Mutations of a nanobody directed at a HicA family toxin

The target was a bacterial HicA family toxin from a type II toxin-antitoxin system.

Target sequence: MKLPRDLSGTEVARRLARHYGYRVTRTRGSHMTVTLTARGEDHQVTVPRHRDVRIGTLNAIIADVAAFLGLPKQAVCDTLFG

Starting nanobody (VHH), numbered sequentially along the chain: QVQLVESGGGLVQAGGSLRLSCAASGSTFGILTMGWYRQAPGKQRDFLAVILIDGITYYADSVKGRFTISRDNAKNTAYLQMNSLKVEDTAVYYCAARSFRDYRKQYWGQGTQVTVSS

Computed backbone of the complex, before any changes:
């Protein structure tokens, strides 16, 4: 799975909003929380606000989103960055 | 706790078809995302297909067009229809499930052997 480098946290949040409907619900310090509500369940993901989100952190965000959606990580990666 | 039982595996000639079934119990089926994976000897377990609670599907490129995942909520069962089988499809096939309410856990069946002969 190839992940883009040099993405800001704001851009990660924007893509999650555009493709899956996550919304920023809290911003505190160096982090923001994006939330998706589906079938009565809330899924909250912490996204760093850095200009350059580390690849390991981006991979963890994708894994968490994929688990909530019931998709393999590659499917989420393809949707967000393909 | 979710229990998954696969069936329908066996020996089939190349070019043939096989339908796998995965019966689920121990949780409400309507909140389960159902998937299929396979593992050949000496290889890692590979994703094949997933069907979400709303019926949306996703396939690995290697099986797209040949395999079809489906579900029957009335029977608490997911299916994998495998067409145009090749020798390289030989593997143990695993059913997987994820509860929407406990989505960090993935449940696995015991697997069913599929052997494709030339």
């Amino acid at each position: 799975m190839k992940l883009p480098r040099d993405l800001s946290g704001t851009e990660v949040a924007r893509r999650l909003a555009r493709h899956y409907g996550y919304r920023v619900t809290r911003t505190r310090g160096s982090h923001m929380t994006v939330t998706l509500t589906a079938r009565g369940e809330d899924h909250q993901v912490t996204v760093p606000r850095h200009r350059d989100v580390r690849i390991g952190t981006l991979n963890a965000i994708i894994a968490d989103v994929a688990a909530f959606l019931g998709l393999p990580k590659q499917a989420v990666c393809d949707t967000l960055f393909g | 706790q979710v229990q998954l039982v696969e069936s329908g595996g066996g020996l089939v000639q190349a070019g043939g078809s096989l339908r796998l079934s995965c019966a689920a119990s121990g949780s409400t089926f309507g909140i389960l995302t159902m998937g299929w994976y396979r593992q050949a000897p000496g290889k890692q377990r590979d994703f094949l297909a997933v069907i979400l609670i709303d019926g949306i599907t996703y396939y690995a490129d290697s099986v797209k067009g040949r395999f079809t995942i489906s579900r029957d909520n009335a029977k608490n069962t997911a299916y994998l229809q495998m067409n145009s089988l090749k020798v390289e499809d030989t593997a143990v096939y695993y059913c997987a499930a994820r509860s929407f309410r406990d989505y960090r856990k993935q449940y696995w069946g015991q697997g069913t052997q599929v052997t494709v002969s030339s």

All structures and effects reported here were computed predictions, and none was measured.

Design 1. The R104W variant was predicted to bind worse than the starting nanobody, which remained the running best. In the binder's CDR3 loop, Arg104 had formed a salt bridge with Asp64 on a target helix. Tryptophan removed the positive charge, and the variant could not be placed reliably on the target. The starting interface may have had too little other support to absorb that loss.

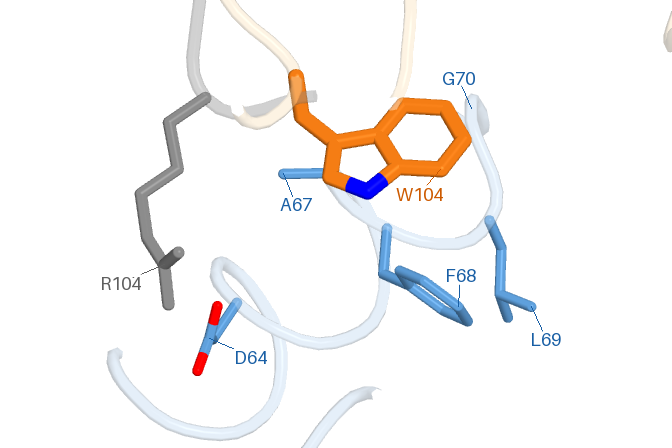
R104W near target Asp64, Ala67 and Phe68, laid onto the earlier design's pose, with the old side chain gray, the new one orange and target residues blue. The close-ups each come from a single predicted structure, whose polar contacts are dashed; the discussion ignores those that don't recur across predictions.

Design 2. With V50I and R98Y, the binder was predicted to underperform the running best. Its Val50, in CDR2, had only grazed target Gly70 and Pro72, while Arg98, in CDR3, had rested against target Ala67. Both replacements added bulk and might have crowded these sites, but the binding mode became uncertain and neither mutation could be blamed individually.

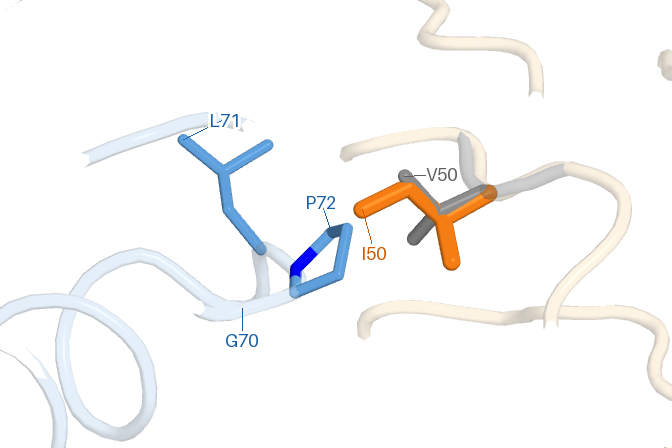
V50I near target Gly70, Leu71 and Pro72, laid onto the earlier design's pose.

Design 3. Under F100P, predicted binding was worse. Phe100 of CDR3 had lain against Arg39 in a target loop, and no dependable pose emerged for the variant. Proline offers much less nonpolar surface and restricts the backbone, so either a lost contact or a distorted CDR3 could have been responsible.

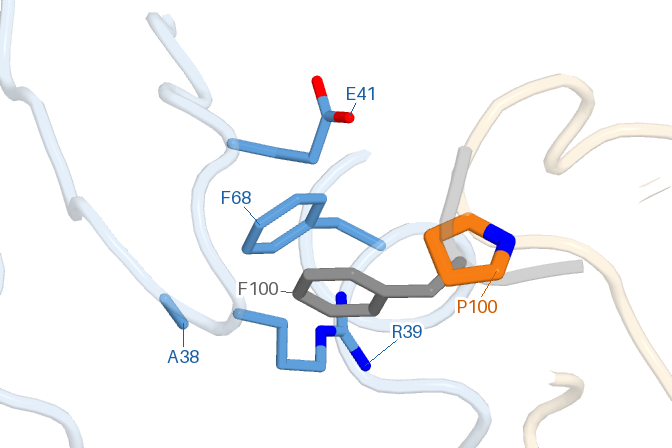
F100P with target Ala38, Arg39, Glu41 and Phe68.

Design 4. For Y58H together with F100Y, the prediction was a setback. Tyr58 of CDR2 had contacted target Pro72 and Ala75 and hydrogen-bonded to target Asp78, while binder Phe100 had met target Arg39. Histidine shortened the first side chain, and tyrosine added a polar hydroxyl to the second. The resulting complex was poorly defined, and the two effects could not be separated.

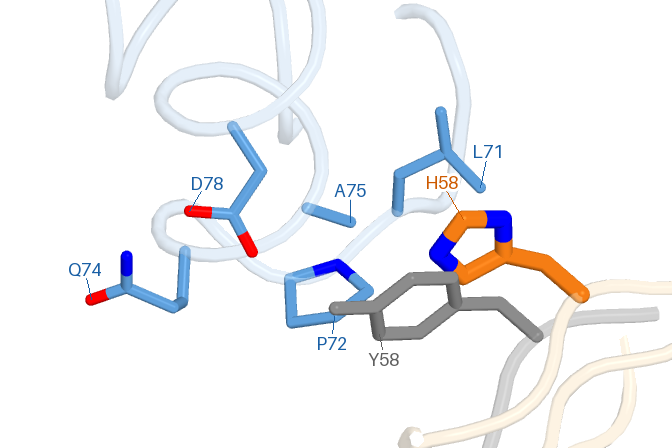
Y58H with target Leu71, Pro72, Gln74, Ala75 and Asp78.

Design 5. The model estimated that I53W left binding about unchanged. Ile53 of CDR2 had scarcely reached target Arg39, whereas the larger tryptophan lay against target Ala38 and Arg39 and made a backbone hydrogen bond with the latter. Elsewhere, binder Leu52 lost contact with target Gly70, and binder Tyr58 with target Pro72. These gains and losses may have cancelled, and the starting nanobody was retained.

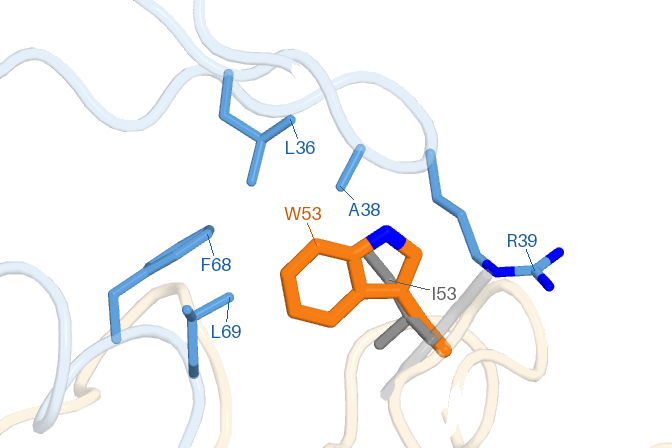
I53W with target Leu36, Ala38, Arg39, Phe68 and Leu69, the old binder laid onto the new pose.

Design 6. The F100D variant was expected to bind worse. The contact between binder Phe100 and target Arg39 was not replaced by any trustworthy arrangement. Although aspartate can pair with arginine, target Phe68 and Glu41 also lay nearby, and a short, acidic side chain probably suited neither the nonpolar ring nor the like charge.

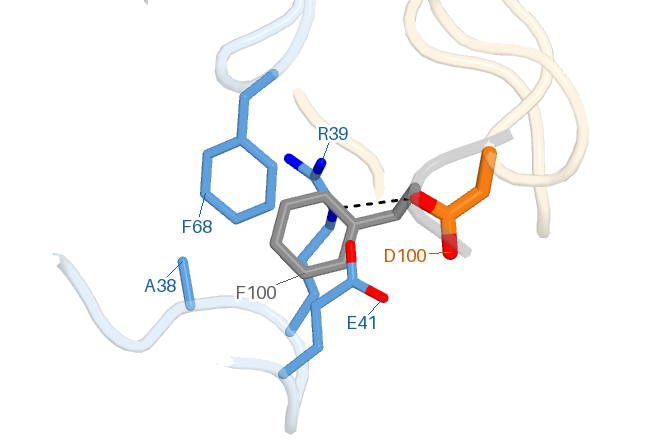
F100D with target Ala38, Arg39, Glu41 and Phe68.

Design 7. With I53W and F100I combined, the binder was predicted to outperform the running best. Its Trp53 covered target Ala38, Arg39 and Leu69, where isoleucine had only brushed Arg39. Binder Ile100 met target Ala38, Glu41 and Phe68, instead of the Arg39 touched by phenylalanine. Binder Arg101 also gained contact with target Glu41, and binder Tyr103 a hydrogen bond to target Asp64, although binder Leu52 left target Gly70.

Since I53W alone had been neutral, the gain appeared to require F100I, either by itself or in cooperation with the tryptophan. A compact aliphatic side chain may have settled toward target Phe68 while Trp53 took over the contact with target Arg39. Both mutations were carried forward in the new running best.

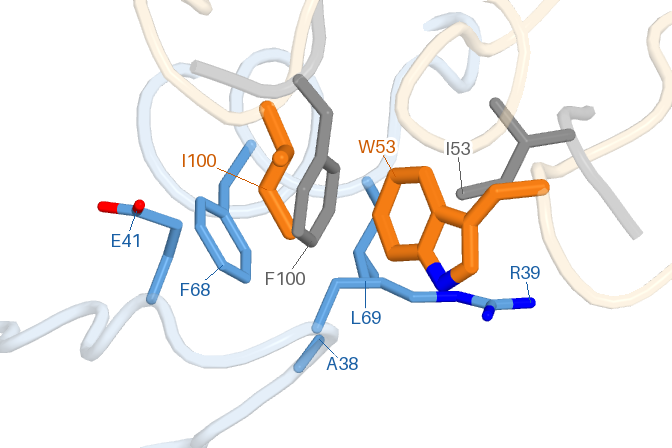
F100I and I53W with target Ala38, Arg39, Glu41, Phe68 and Leu69.

Design 8. Under Y103L and R104L, predicted binding was far worse. Tyr103 of CDR3 had hydrogen-bonded to target His43 and Asp64 while nestling against His43, Ala67 and Phe68, and binder Arg104 had supplied the salt bridge to Asp64. Leucine side chains can make none of these polar interactions, which plausibly explained why the variant found no settled position. The share due to each mutation was unresolved.

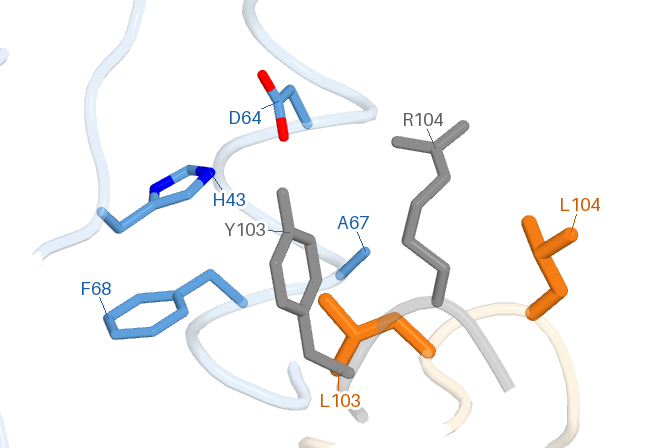
Y103L and R104L with target His43, Asp64, Ala67 and Phe68.

Design 9. For Y103V, the prediction was a large setback. The model could not position the binder with confidence, even though its Arg104 was retained. Valine lacks both the reach of the tyrosine ring toward target Ala67 and Phe68 and the ability to hydrogen-bond with target His43 and Asp64. Nonpolar character alone therefore seemed insufficient at binder position 103.

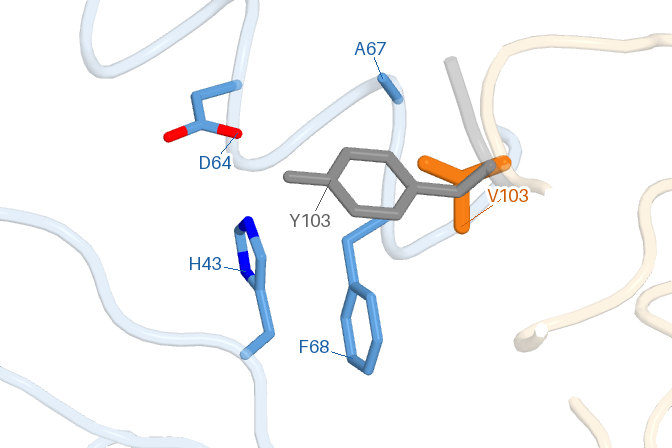
Y103V with target His43, Asp64, Ala67 and Phe68.

Design 10. The model estimated that G30H made little difference to binding. Gly30 of CDR1 had made only glancing contact with target Arg39, and histidine did the same. The position probably lay at the rim of the interface, where a side chain could be accommodated without contributing much. The mutation was not kept.

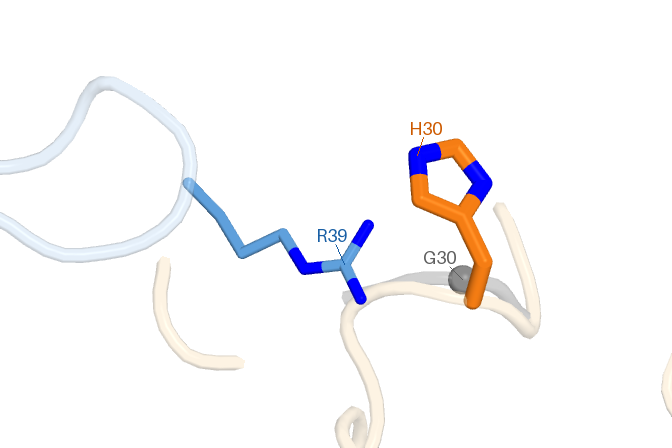
G30H with target Arg39.

Design 11. The V50H variant was predicted to bind worse. Binder Val50 had been in light contact with target Gly70 and Leu71, and with histidine the pose became unreliable. A light contact did not necessarily mean spare room: a larger, more polar ring may have fitted badly against this largely nonpolar target loop.

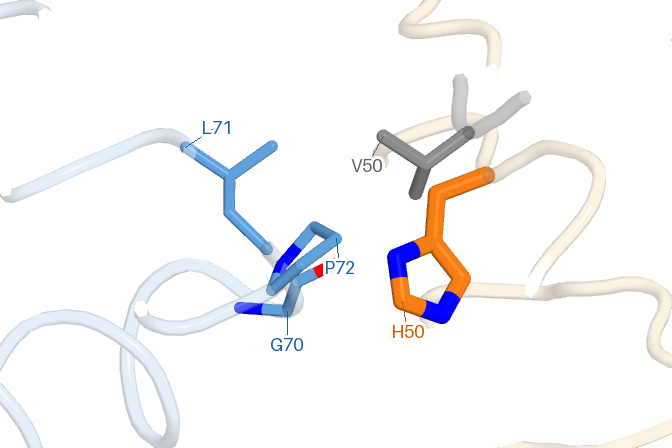
V50H with target Gly70, Leu71 and Pro72.

Design 12. With V50E and Y58F, the binder was predicted to fall far below the running best. Its Val50 had skimmed target Gly70 and Leu71, and its Tyr58 had leaned on target Ala75. No convincing complex was obtained. Glutamate may have been costly to bury beside the nonpolar loop, but the simultaneous loss of the tyrosine hydroxyl could also have contributed.

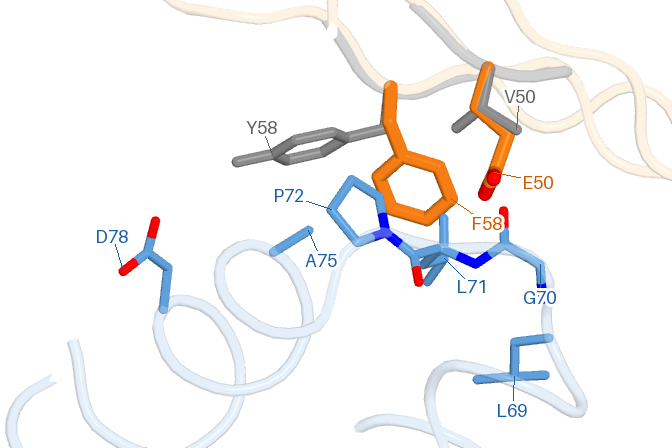
Y58F and V50E near target Gly70, Leu71, Pro72, Ala75 and Asp78, laid onto the earlier design's pose.

Design 13. Under V50F and R98L, predicted binding was much worse. Binder Val50 had made marginal contact with target Gly70 and Leu71, as had binder Arg98 with target Ala67 and Gly70. The variant's placement was again uncertain. Crowding by phenylalanine would agree with the other enlargements of position 50, although removing the long, charged arginine remained an alternative explanation.

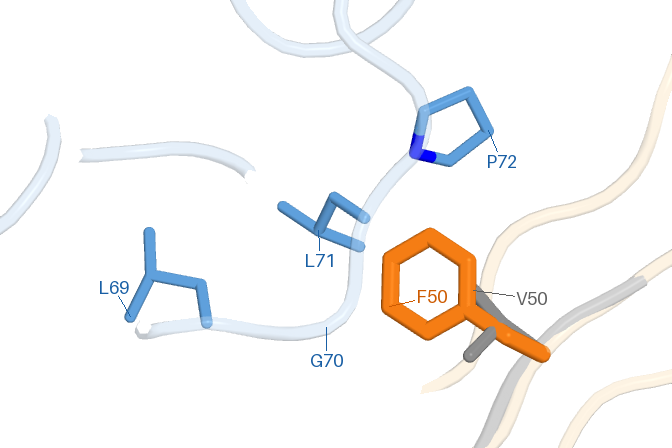
V50F near target Leu69, Gly70, Leu71 and Pro72, laid onto the earlier design's pose.

Design 14. For G30R together with R101E, the prediction was a setback. Binder Arg30, like the glycine before it, only brushed target Arg39. Arg101 of CDR3 had lain against target Glu41 and formed a salt bridge with it, whereas Glu101 kept no consistent contact with the target. Reversing that charge was the likelier cause, but neither mutation was tested alone, and Arg30 also brought a positive charge near target Arg39.

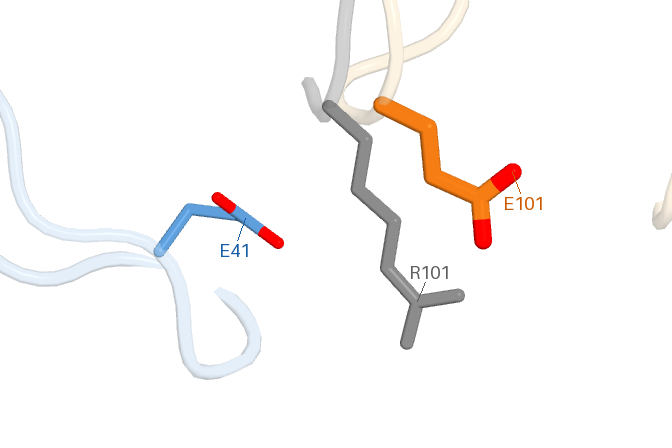
R101E with target Glu41.

Design 15. The model estimated that Y103N greatly diminished binding. Binder Tyr103 had joined target His43 on a strand to Asp64, Ala67 and Phe68 on a helix, and without it no clear binding mode remained. Asparagine can form hydrogen bonds but is short and has no ring. Together with the valine result, this suggested that the site needed length, aromatic surface and polarity in one residue.

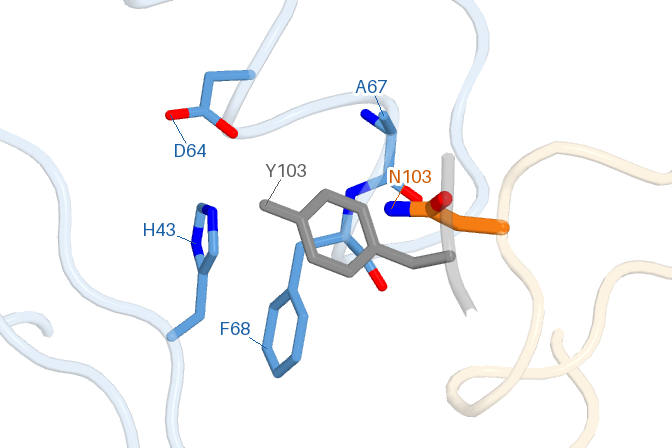
Y103N with target His43, Asp64, Ala67 and Phe68.

Design 16. The I100L variant was predicted to bind better and became the running best. Binder Leu100 preserved the contacts that isoleucine had made with target Ala38, Glu41 and Phe68, and it also reached target Arg39. The two side chains are equal in size and similarly nonpolar, so the gain probably came from shape: leucine branches farther from the backbone and may have filled the site more closely.

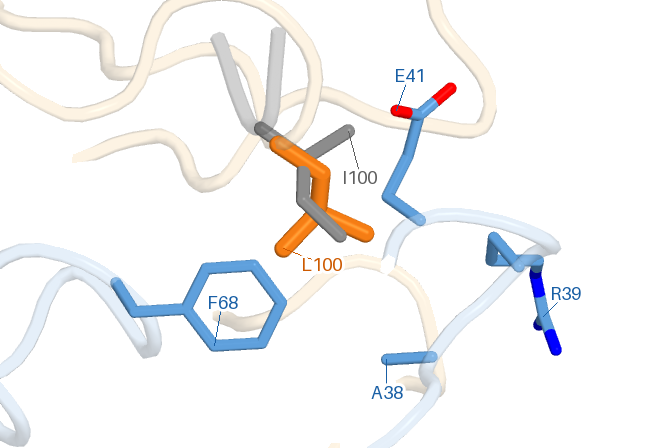
I100L with target Ala38, Arg39, Glu41 and Phe68.

Design 17. With S99L, the binder was predicted to outperform the running best, and the mutation was kept. Neither serine nor leucine at this CDR3 position made lasting contact with the target, but CDR1 changed its interactions. Binder Phe29 and Ile31 gained backbone hydrogen bonds with target Arg39, and binder Leu32 came to rest on target Phe68.

In exchange, binder Ile31 lost its packing against target Arg39, binder Thr33 its hydrogen bond to the backbone of target Leu69, and binder Leu100 its contact with target Ala38. Leu99 may have acted indirectly by repositioning the binder's loops, though the contacts did not establish how.

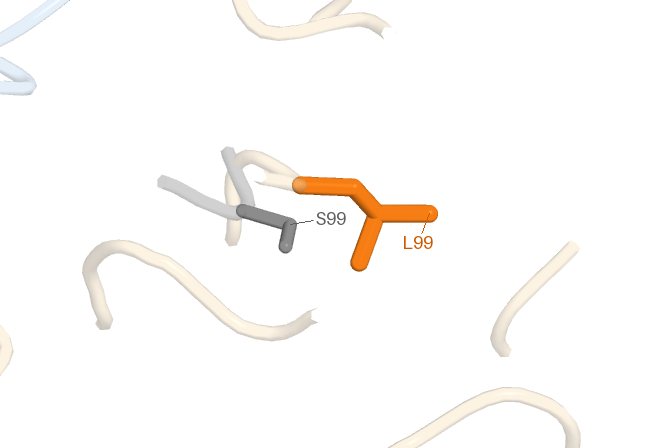
S99L, with no target residue close enough to be drawn.

Design 18. Under R104W, predicted binding was essentially unaffected, and the mutation was not adopted. Binder Arg104 gave up its salt bridge with target Asp64, while tryptophan spread over target Ala63, Asp64 and Ala67, perhaps compensating through surface contact. The same mutation had been unfavorable in design 1, which suggested that the remodelled interface depended less on this charge pair.

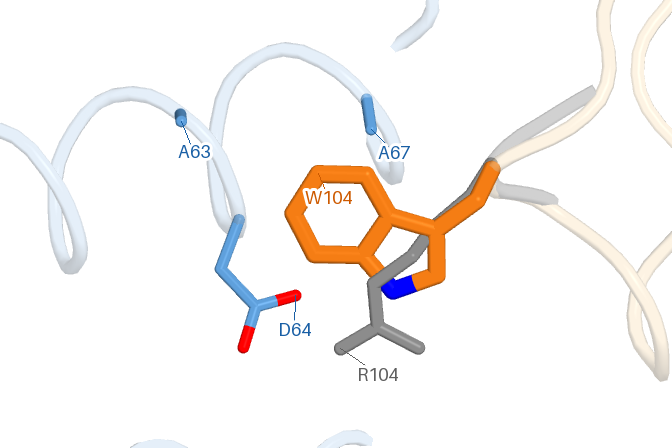
R104W with target Ala63, Asp64 and Ala67.

Design 17 was the best overall. It differed from the starting nanobody by I53W, S99L and F100L, was predicted to bind far better, and had a confidently modelled interface.

Final sequence: QVQLVESGGGLVQAGGSLRLSCAASGSTFGILTMGWYRQAPGKQRDFLAVILWDGITYYADSVKGRFTISRDNAKNTAYLQMNSLKVEDTAVYYCAARLLRDYRKQYWGQGTQVTVSS

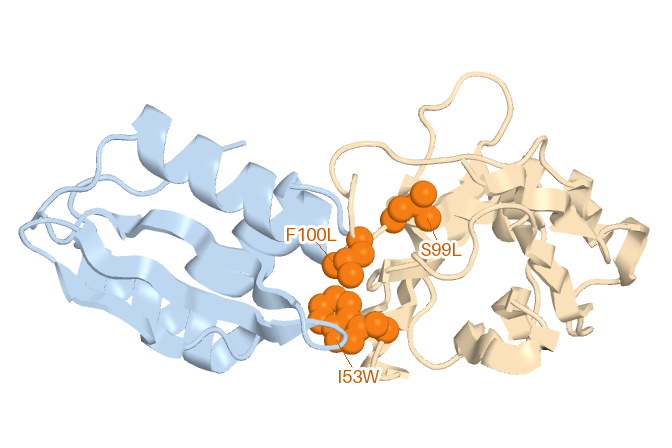
The whole final complex, with the target pale blue, the binder pale orange and the side chains that differ from the start shown as orange spheres.

The predictions favored a binder that combined nonpolar coverage around target Phe68 with polar contacts on either side. Binder Tyr103 appeared central, lying against target Ala67 and Phe68 while hydrogen-bonding to His43 and Asp64. At binder position 100, facing target Glu41 and Phe68, an aliphatic residue was favored, with leucine ahead of isoleucine. It was accompanied by the broad ring of Trp53, neutral on its own, over target Leu36, Ala38, Arg39 and Phe68. Binder Leu99 helped without touching the target, possibly by letting the CDR1 backbone engage target Arg39.

Along the target's Gly70 to Pro72 loop, the predictions favored keeping the small, nonpolar Val50 of the binder, flanked by Thr33, framework Phe47 and Tyr58, which also reached target Tyr20 in the final model. Binder Arg98, which hydrogen-bonded to the backbone of target Ala67, was likewise retained, though it and Tyr58 were only ever changed alongside other residues. Opposite target Asp64, arginine was the safer choice at binder position 104, with tryptophan tolerated only in the improved background. The predictions argued against shorter, nonaromatic residues at binder position 103, proline or aspartate at 100, larger or polar side chains at 50 and, less certainly, a negative charge at 101 near target Glu41.